A nanobody for ribosomal protein bS6, round by round

The target is bS6 from Desulfobacterales, a protein of the small subunit of the bacterial ribosome. Its sequence is: MRRYETMVIVESDLPSEKRDPLFERMEETISQHGGMLIARDDWGTRKLAYEIKKKSRGYYLRLDYCGNGGLVSELERFCRIDDRVLKYMTVLLEKDADMAAIKAEMAKAEAAEASSAAEDADAAEATPAQEDAEKPETAEEE

The binder is a nanobody, a single antibody domain of 113 residues, and it starts as: QVQLQESGGGLVQPGGSLRLSCAASGTGFNLNSMGWYRQAPGKERELVASIFSDFLESYAESVEGRFTISRDNVKNTLYLQMNSLKPEDTAMYYCRDFRTKSWGQGTQVTVSS

The site lies mostly on the target's strands, where nonpolar residues such as M7, W43, M89 and V91 mix with charged ones such as R3, E5, D41, R62 and E94. A helical stretch from E105 to E113 also takes part. Residues are numbered sequentially along each chain, so the nanobody's positions follow no antibody numbering scheme.

All structures and binding effects here are computed rather than measured, and they could be mistaken. Each round mutates the parent sequence, meaning the best design so far, and compares the variant with it.

Round 1. Could F52R/S53G boost the binder's predicted affinity for the target? Result: No, predicted binding drops sharply. In the parent sequence, F52 of the CDR2 loop rests against target residues E5, T6, M7, W43, M89 and V91, while its neighbor S53 only grazes M89 and V91. The variant has no reliable binding position. Arginine brings a charge to a largely nonpolar patch and glycine may loosen the loop, but this round cannot separate their effects.

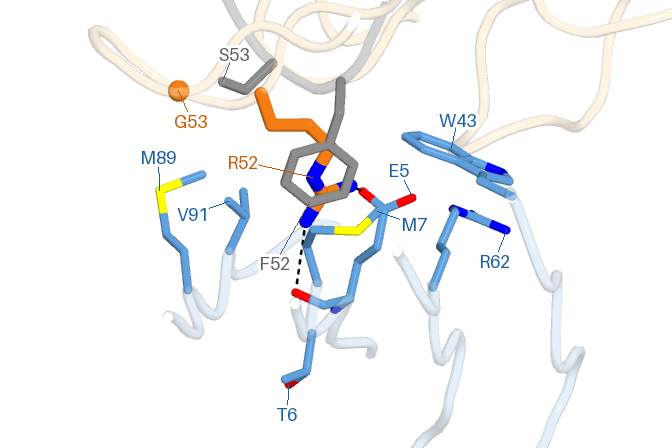
F52R/S53G, with old side chains in gray, new in orange, and target residues including E5, M7, W43, M89 and V91 in blue. Only one of the repeated predictions is pictured each time, with dashes for its possible hydrogen bonds; the text follows the consensus of the predictions, so the two can differ.

Round 2. Would F98L be expected to bind any differently from the parent sequence? Result: Yes, it is predicted to bind far more weakly. F98, in the binder's CDR3 loop, lies against the target's D41, W43 and R62, and with leucine there the binder cannot be placed with confidence. Leucine is still hydrophobic, so the loss suggests a need for the larger, flat ring, a shape well suited to lying against tryptophan and arginine.

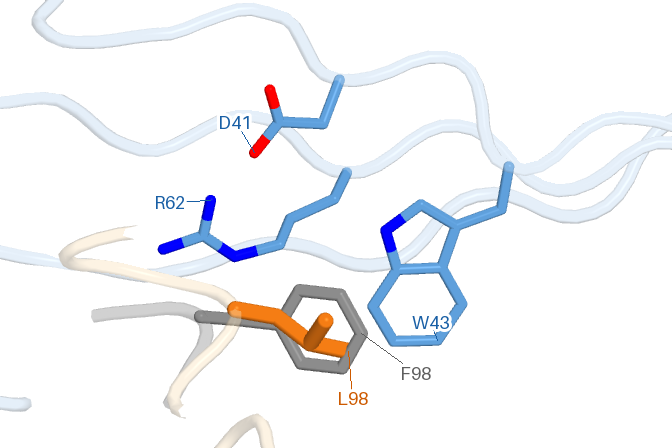
F98L beside target residues D41, W43 and R62.

Round 3. Does F52Y/R96P strengthen or weaken the modelled complex? Result: It weakens it greatly in the prediction. Binder F52 originally contacts the target patch around M7 and W43, and R96 in CDR3 forms a salt bridge with target E113. No dependable arrangement emerges for the variant. Proline cannot make that salt bridge and restricts the backbone, while tyrosine adds a hydroxyl to a closely surrounded ring. Either could be responsible.

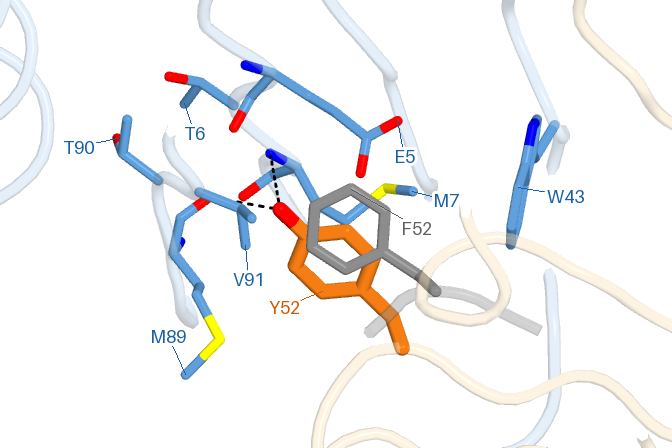
F52Y among target residues E5, T6, M7, W43, M89, T90 and V91.

Round 4. Could F52Y alone raise the predicted affinity? Result: No, binding is expected to fall steeply. With binder R96 intact, the complex still loses its defined geometry, so F52Y is enough to cause a large loss, and the effect of R96P remains unknown. The added hydroxyl may find no room among target M7, W43, M89 and V91, or it may be buried without a well-placed hydrogen bond partner.

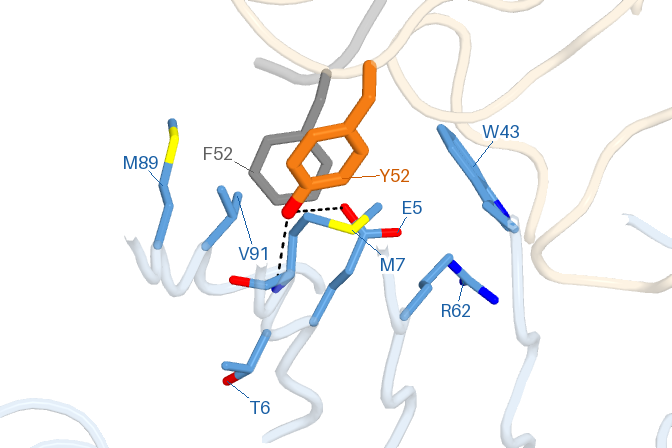
F52Y with target residues E5, T6, M7, W43, R62, M89 and V91.

Round 5. Would F98Q change how tightly the binder is predicted to hold the target? Result: Yes, the computed hold is much weaker. The ring that meets target D41, W43 and R62 becomes a flexible amide, and the binder's placement turns uncertain. Glutamine could in principle hydrogen bond with the two charged residues, but that apparently does not replace a broad aromatic surface.

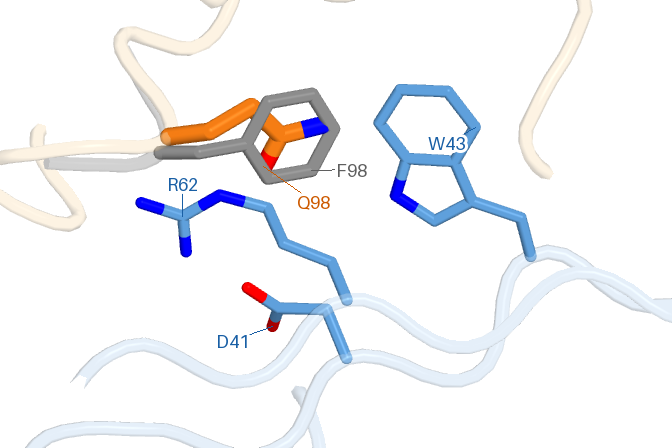
F98Q laid onto the earlier design's pose, with target residues D41, W43 and R62.

Round 6. Does S50K/F52R tighten or loosen the predicted complex? Result: It loosens the modelled complex severely. Both CDR2 residues touch target W43 in the parent sequence, and the variant yields no trustworthy contacts to compare. Two long, positive side chains probably crowd that tryptophan and are costly to pull out of water. F52R is shared with round 1, though neither round tests it alone.

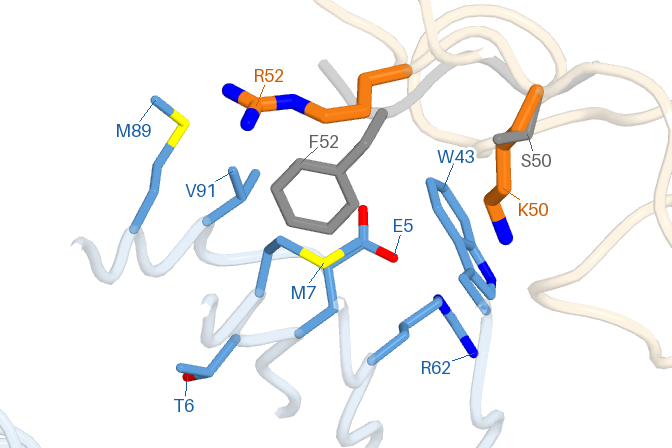
S50K/F52R laid onto the earlier design's pose, with target residues including E5, M7, W43 and R62.

Round 7. Could F52K improve computed binding? Result: No, predicted binding is far poorer. Lysine might seem a partner for target E5, but the phenylalanine it replaces also touches M7, W43, M89 and V91, and the variant finds no settled position. Together with F52Y, this suggests that the spot favors a nonpolar ring, despite the acidic residue beside it.

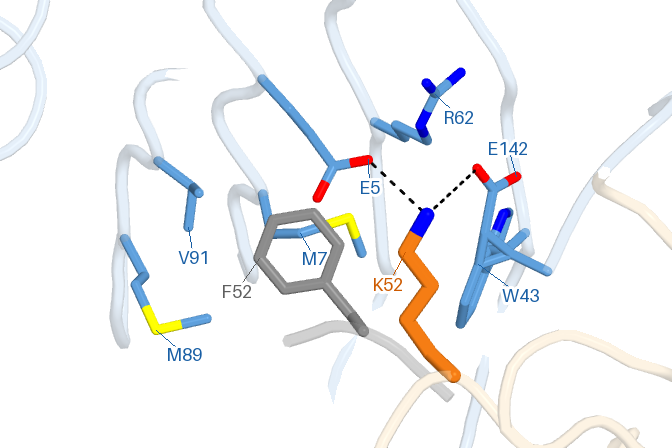
F52K with target residues including E5, M7, W43, M89 and V91.

Round 8. Would S33D make any difference to predicted binding? Result: Yes, it is expected to be far weaker. S33, in the binder's CDR1 loop, hydrogen bonds with both E5 and R62 of the target, whereas the aspartate variant has no convincing fit. A small neutral hydroxyl can serve an acid and a base at once. Aspartate might attract R62, but it probably repels E5 and takes up more room.

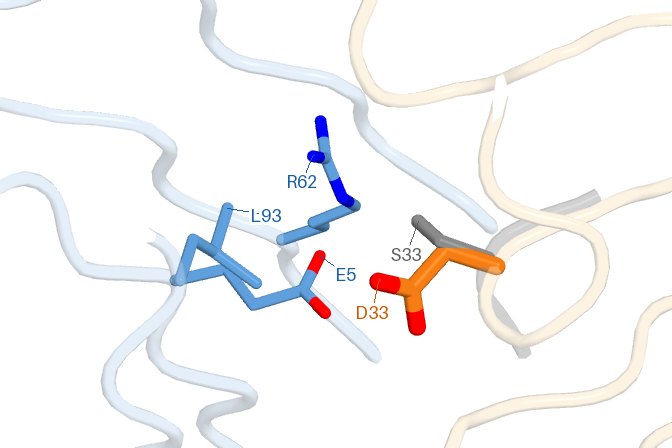
S33D laid onto the earlier design's pose, with target residues E5, R62 and L93.

Round 9. Does F98H strengthen or weaken the computed complex? Result: It weakens the predicted complex by a wide margin. Histidine offers target D41, W43 and R62 a flat ring, as phenylalanine does, yet no clear binding mode survives. Its ring is smaller and more polar, so aromatic character alone seems insufficient. The parent sequence is still the starting design.

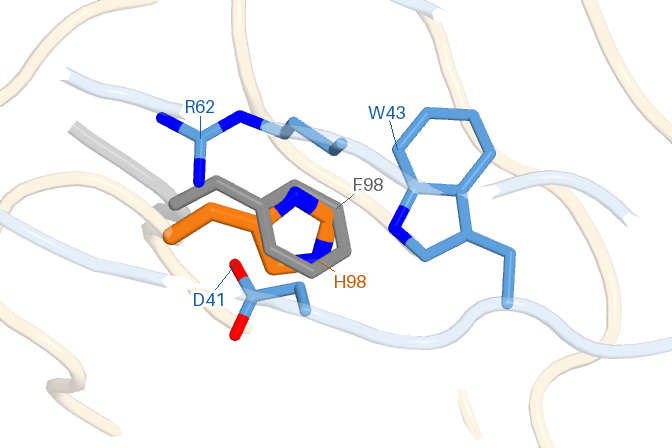
F98H next to target residues D41, W43 and R62.

Round 10. Could N30S boost the predicted affinity? Result: Yes, binding is predicted to improve, and N30S joins the parent sequence. N30 in CDR1 only brushes target L93, and serine makes no lasting target contact. The binder shifts, however, and its R99 trades a salt bridge with target E94 for one with E5. The smaller residue may let the loops settle differently, but its own contacts do not explain the gain.

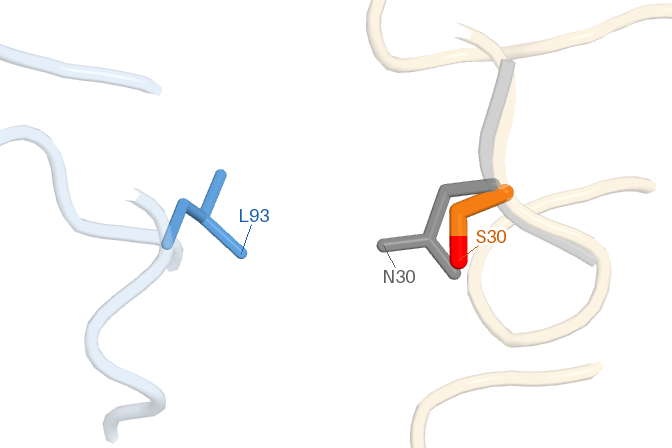
N30S near target residue L93.

Round 11. Would L56Y be expected to bind differently from the new parent sequence? Result: Yes, it is predicted to bind more weakly. L56 in CDR2 sits against target M7 and Y60. Tyrosine instead contacts K87 and M89, hydrogen bonding with K87, and the binder moves. The new bond apparently does not repay the lost leucine contacts or the adjustment needed to fit a bulkier side chain.

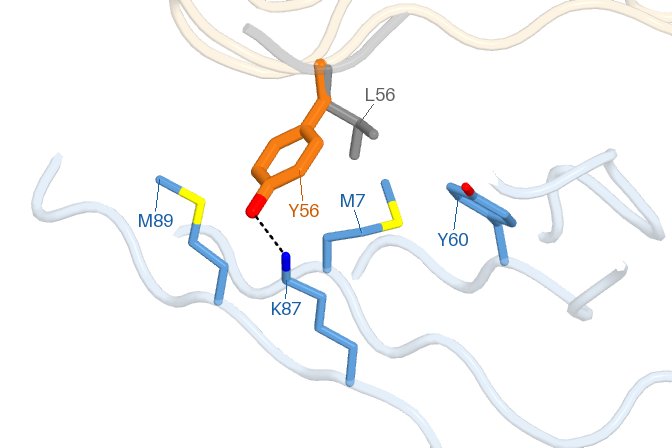
L56Y with target residues M7, Y60, K87 and M89.

Round 12. Does F98H strengthen or weaken the modelled complex now that N30S is present? Result: It again weakens predicted binding greatly. Binder F98 still meets target D41, W43 and R62 in the shifted parent sequence, and histidine again leaves the docking uncertain. The same outcome in two backgrounds supports a local preference for phenylalanine.

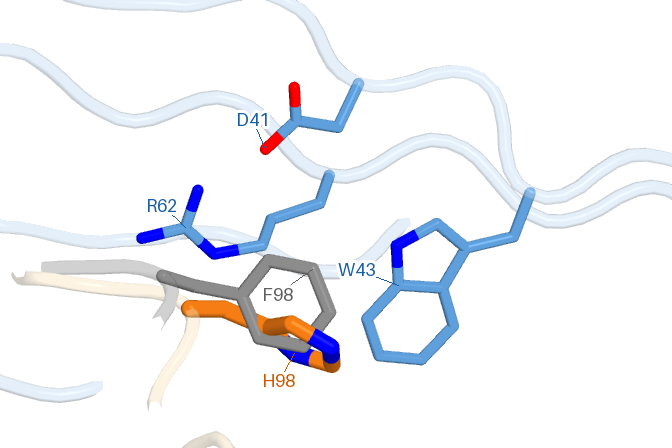
F98H and target residues D41, W43 and R62.

Round 13. Could R99Y increase the computed affinity? Result: Yes, predicted binding rises, and R99Y is carried forward with N30S. R99 in CDR3 forms a salt bridge with target E5 and touches L93, but it also sits near the target's positive R62. Tyrosine keeps the backbone hydrogen bond to target R3, lies along R3, L93 and E94, and hydrogen bonds with E94. Less repulsion and a broader contact plausibly outweigh the lost salt bridge. The binder also repositions, which may contribute: its N32 reaches target L93 and its S53 engages target E5 and V91, while its L47 stops leaning on target R46.

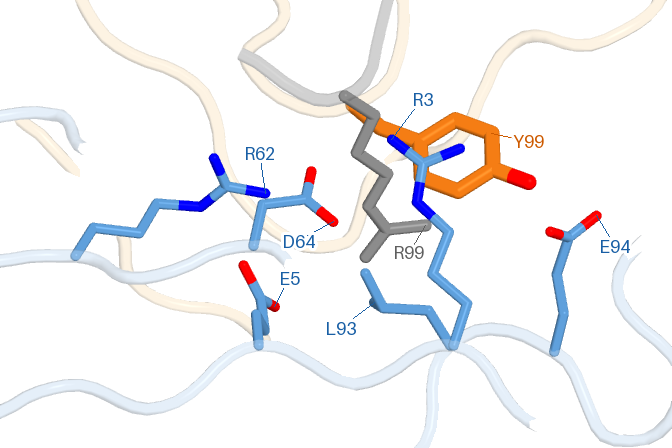
R99Y among target residues R3, E5, R62, D64, L93 and E94.

Round 14. Would L56R alter predicted binding? Result: Yes, the variant is expected to bind much more weakly. By now binder L56 only skims target M7 and I9. Arginine contacts M89, and the binder moves so that its F52 loses target T6 and M89 and its N32 loses L93. New contacts from binder L31 and S33 apparently do not compensate. As with L56Y, a larger, more polar residue may push the binder out of its preferred seat, even from a position with little direct contact.

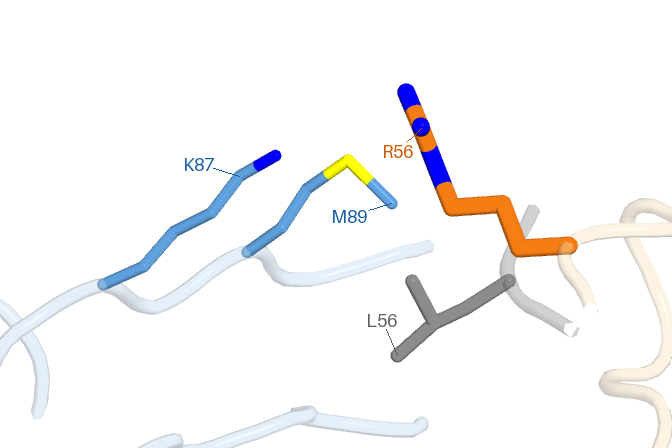
L56R with target residues K87 and M89, the old binder laid onto the new pose.

Round 15. Does F55I/K101M strengthen or weaken the predicted complex? Result: It strengthens the modelled complex, and both mutations enter the parent sequence. In CDR2, F55 touches target M89 and V91, while isoleucine keeps only M89. In CDR3, K101 touches target I38 and hydrogen bonds to its backbone. Methionine gives up that bond but nestles against I38 and the helix residues E105, M106 and A109. A flexible nonpolar chain suits that partly hydrophobic surface, but the mutations arrive together and the binder shifts, so neither can take the credit alone.

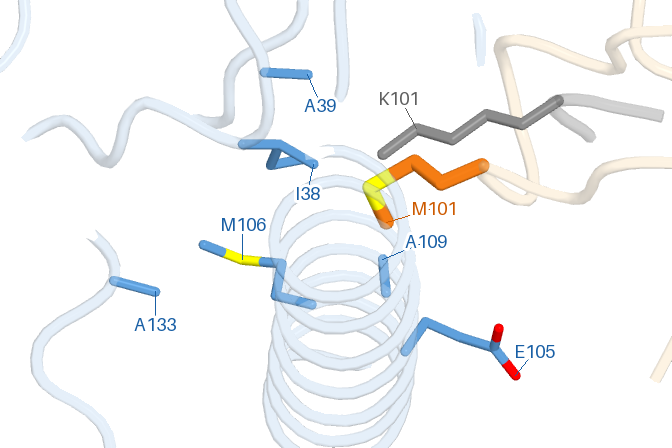
K101M with target residues including I38, E105, M106 and A109.

Round 16. Could Y59M boost predicted binding? Result: No, binding is expected to stay about level, and the parent sequence keeps Y59. Tyrosine and methionine at this CDR2 position both make only glancing contact with target R46, which may be why the swap matters so little. Contacts appear elsewhere, including a hydrogen bond from binder Q1 to target K108, without a clear benefit.

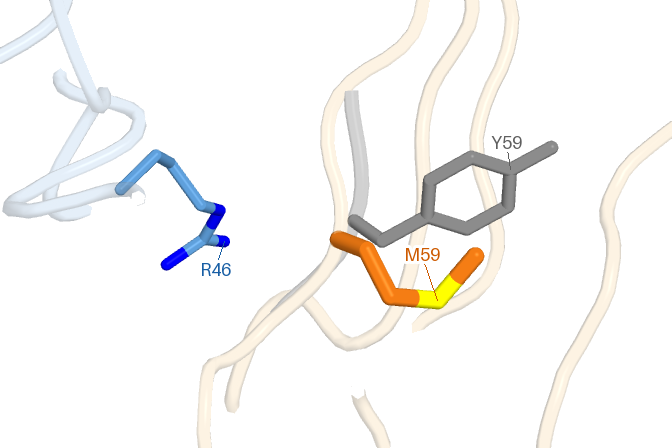
Y59M near target residue R46.

The best design overall is the one from round 15, carrying N30S/F55I/R99Y/K101M. It is predicted to bind far better than the start, and its interface is modelled with confidence. Its sequence is: QVQLQESGGGLVQPGGSLRLSCAASGTGFSLNSMGWYRQAPGKERELVASIFSDILESYAESVEGRFTISRDNVKNTLYLQMNSLKPEDTAMYYCRDFYTMSWGQGTQVTVSS

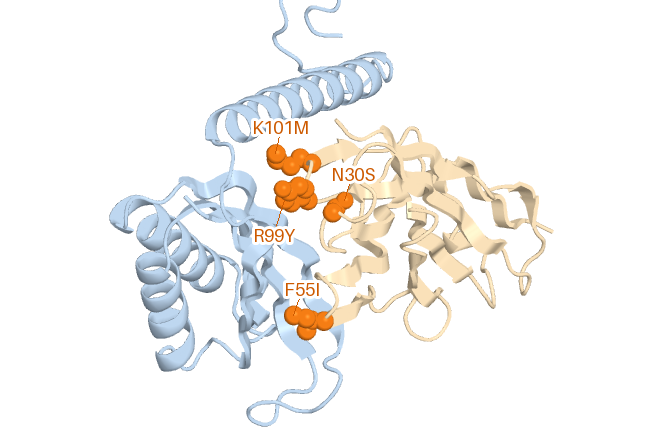
The whole final complex, with the target in pale blue, the binder in pale orange and the side chains of N30S/F55I/R99Y/K101M as orange spheres.

So what does this target want from a binder? The predictions favor two phenylalanines in contact with target W43: binder F52 on the patch that includes M7, M89 and V91, and binder F98 beside D41 and R62. Every replacement tried at either position brings a large predicted loss, even one as close as F52Y. Nearby, they favor a small neutral serine at binder position 33, hydrogen bonding with target E5, and leucine over tyrosine or arginine at 56.

The predicted gains lie around that center. They come with serine at binder position 30, tyrosine at 99 along target R3, L93 and E94, and, as a pair, isoleucine at 55 on target M89 and methionine at 101 between target I38 and the helix. Position 59 seems indifferent to the one swap tried. The predictions argue against adding charge at binder positions 33, 52 or 56, and against trading a well-fitted nonpolar side chain for the chance of a hydrogen bond or salt bridge.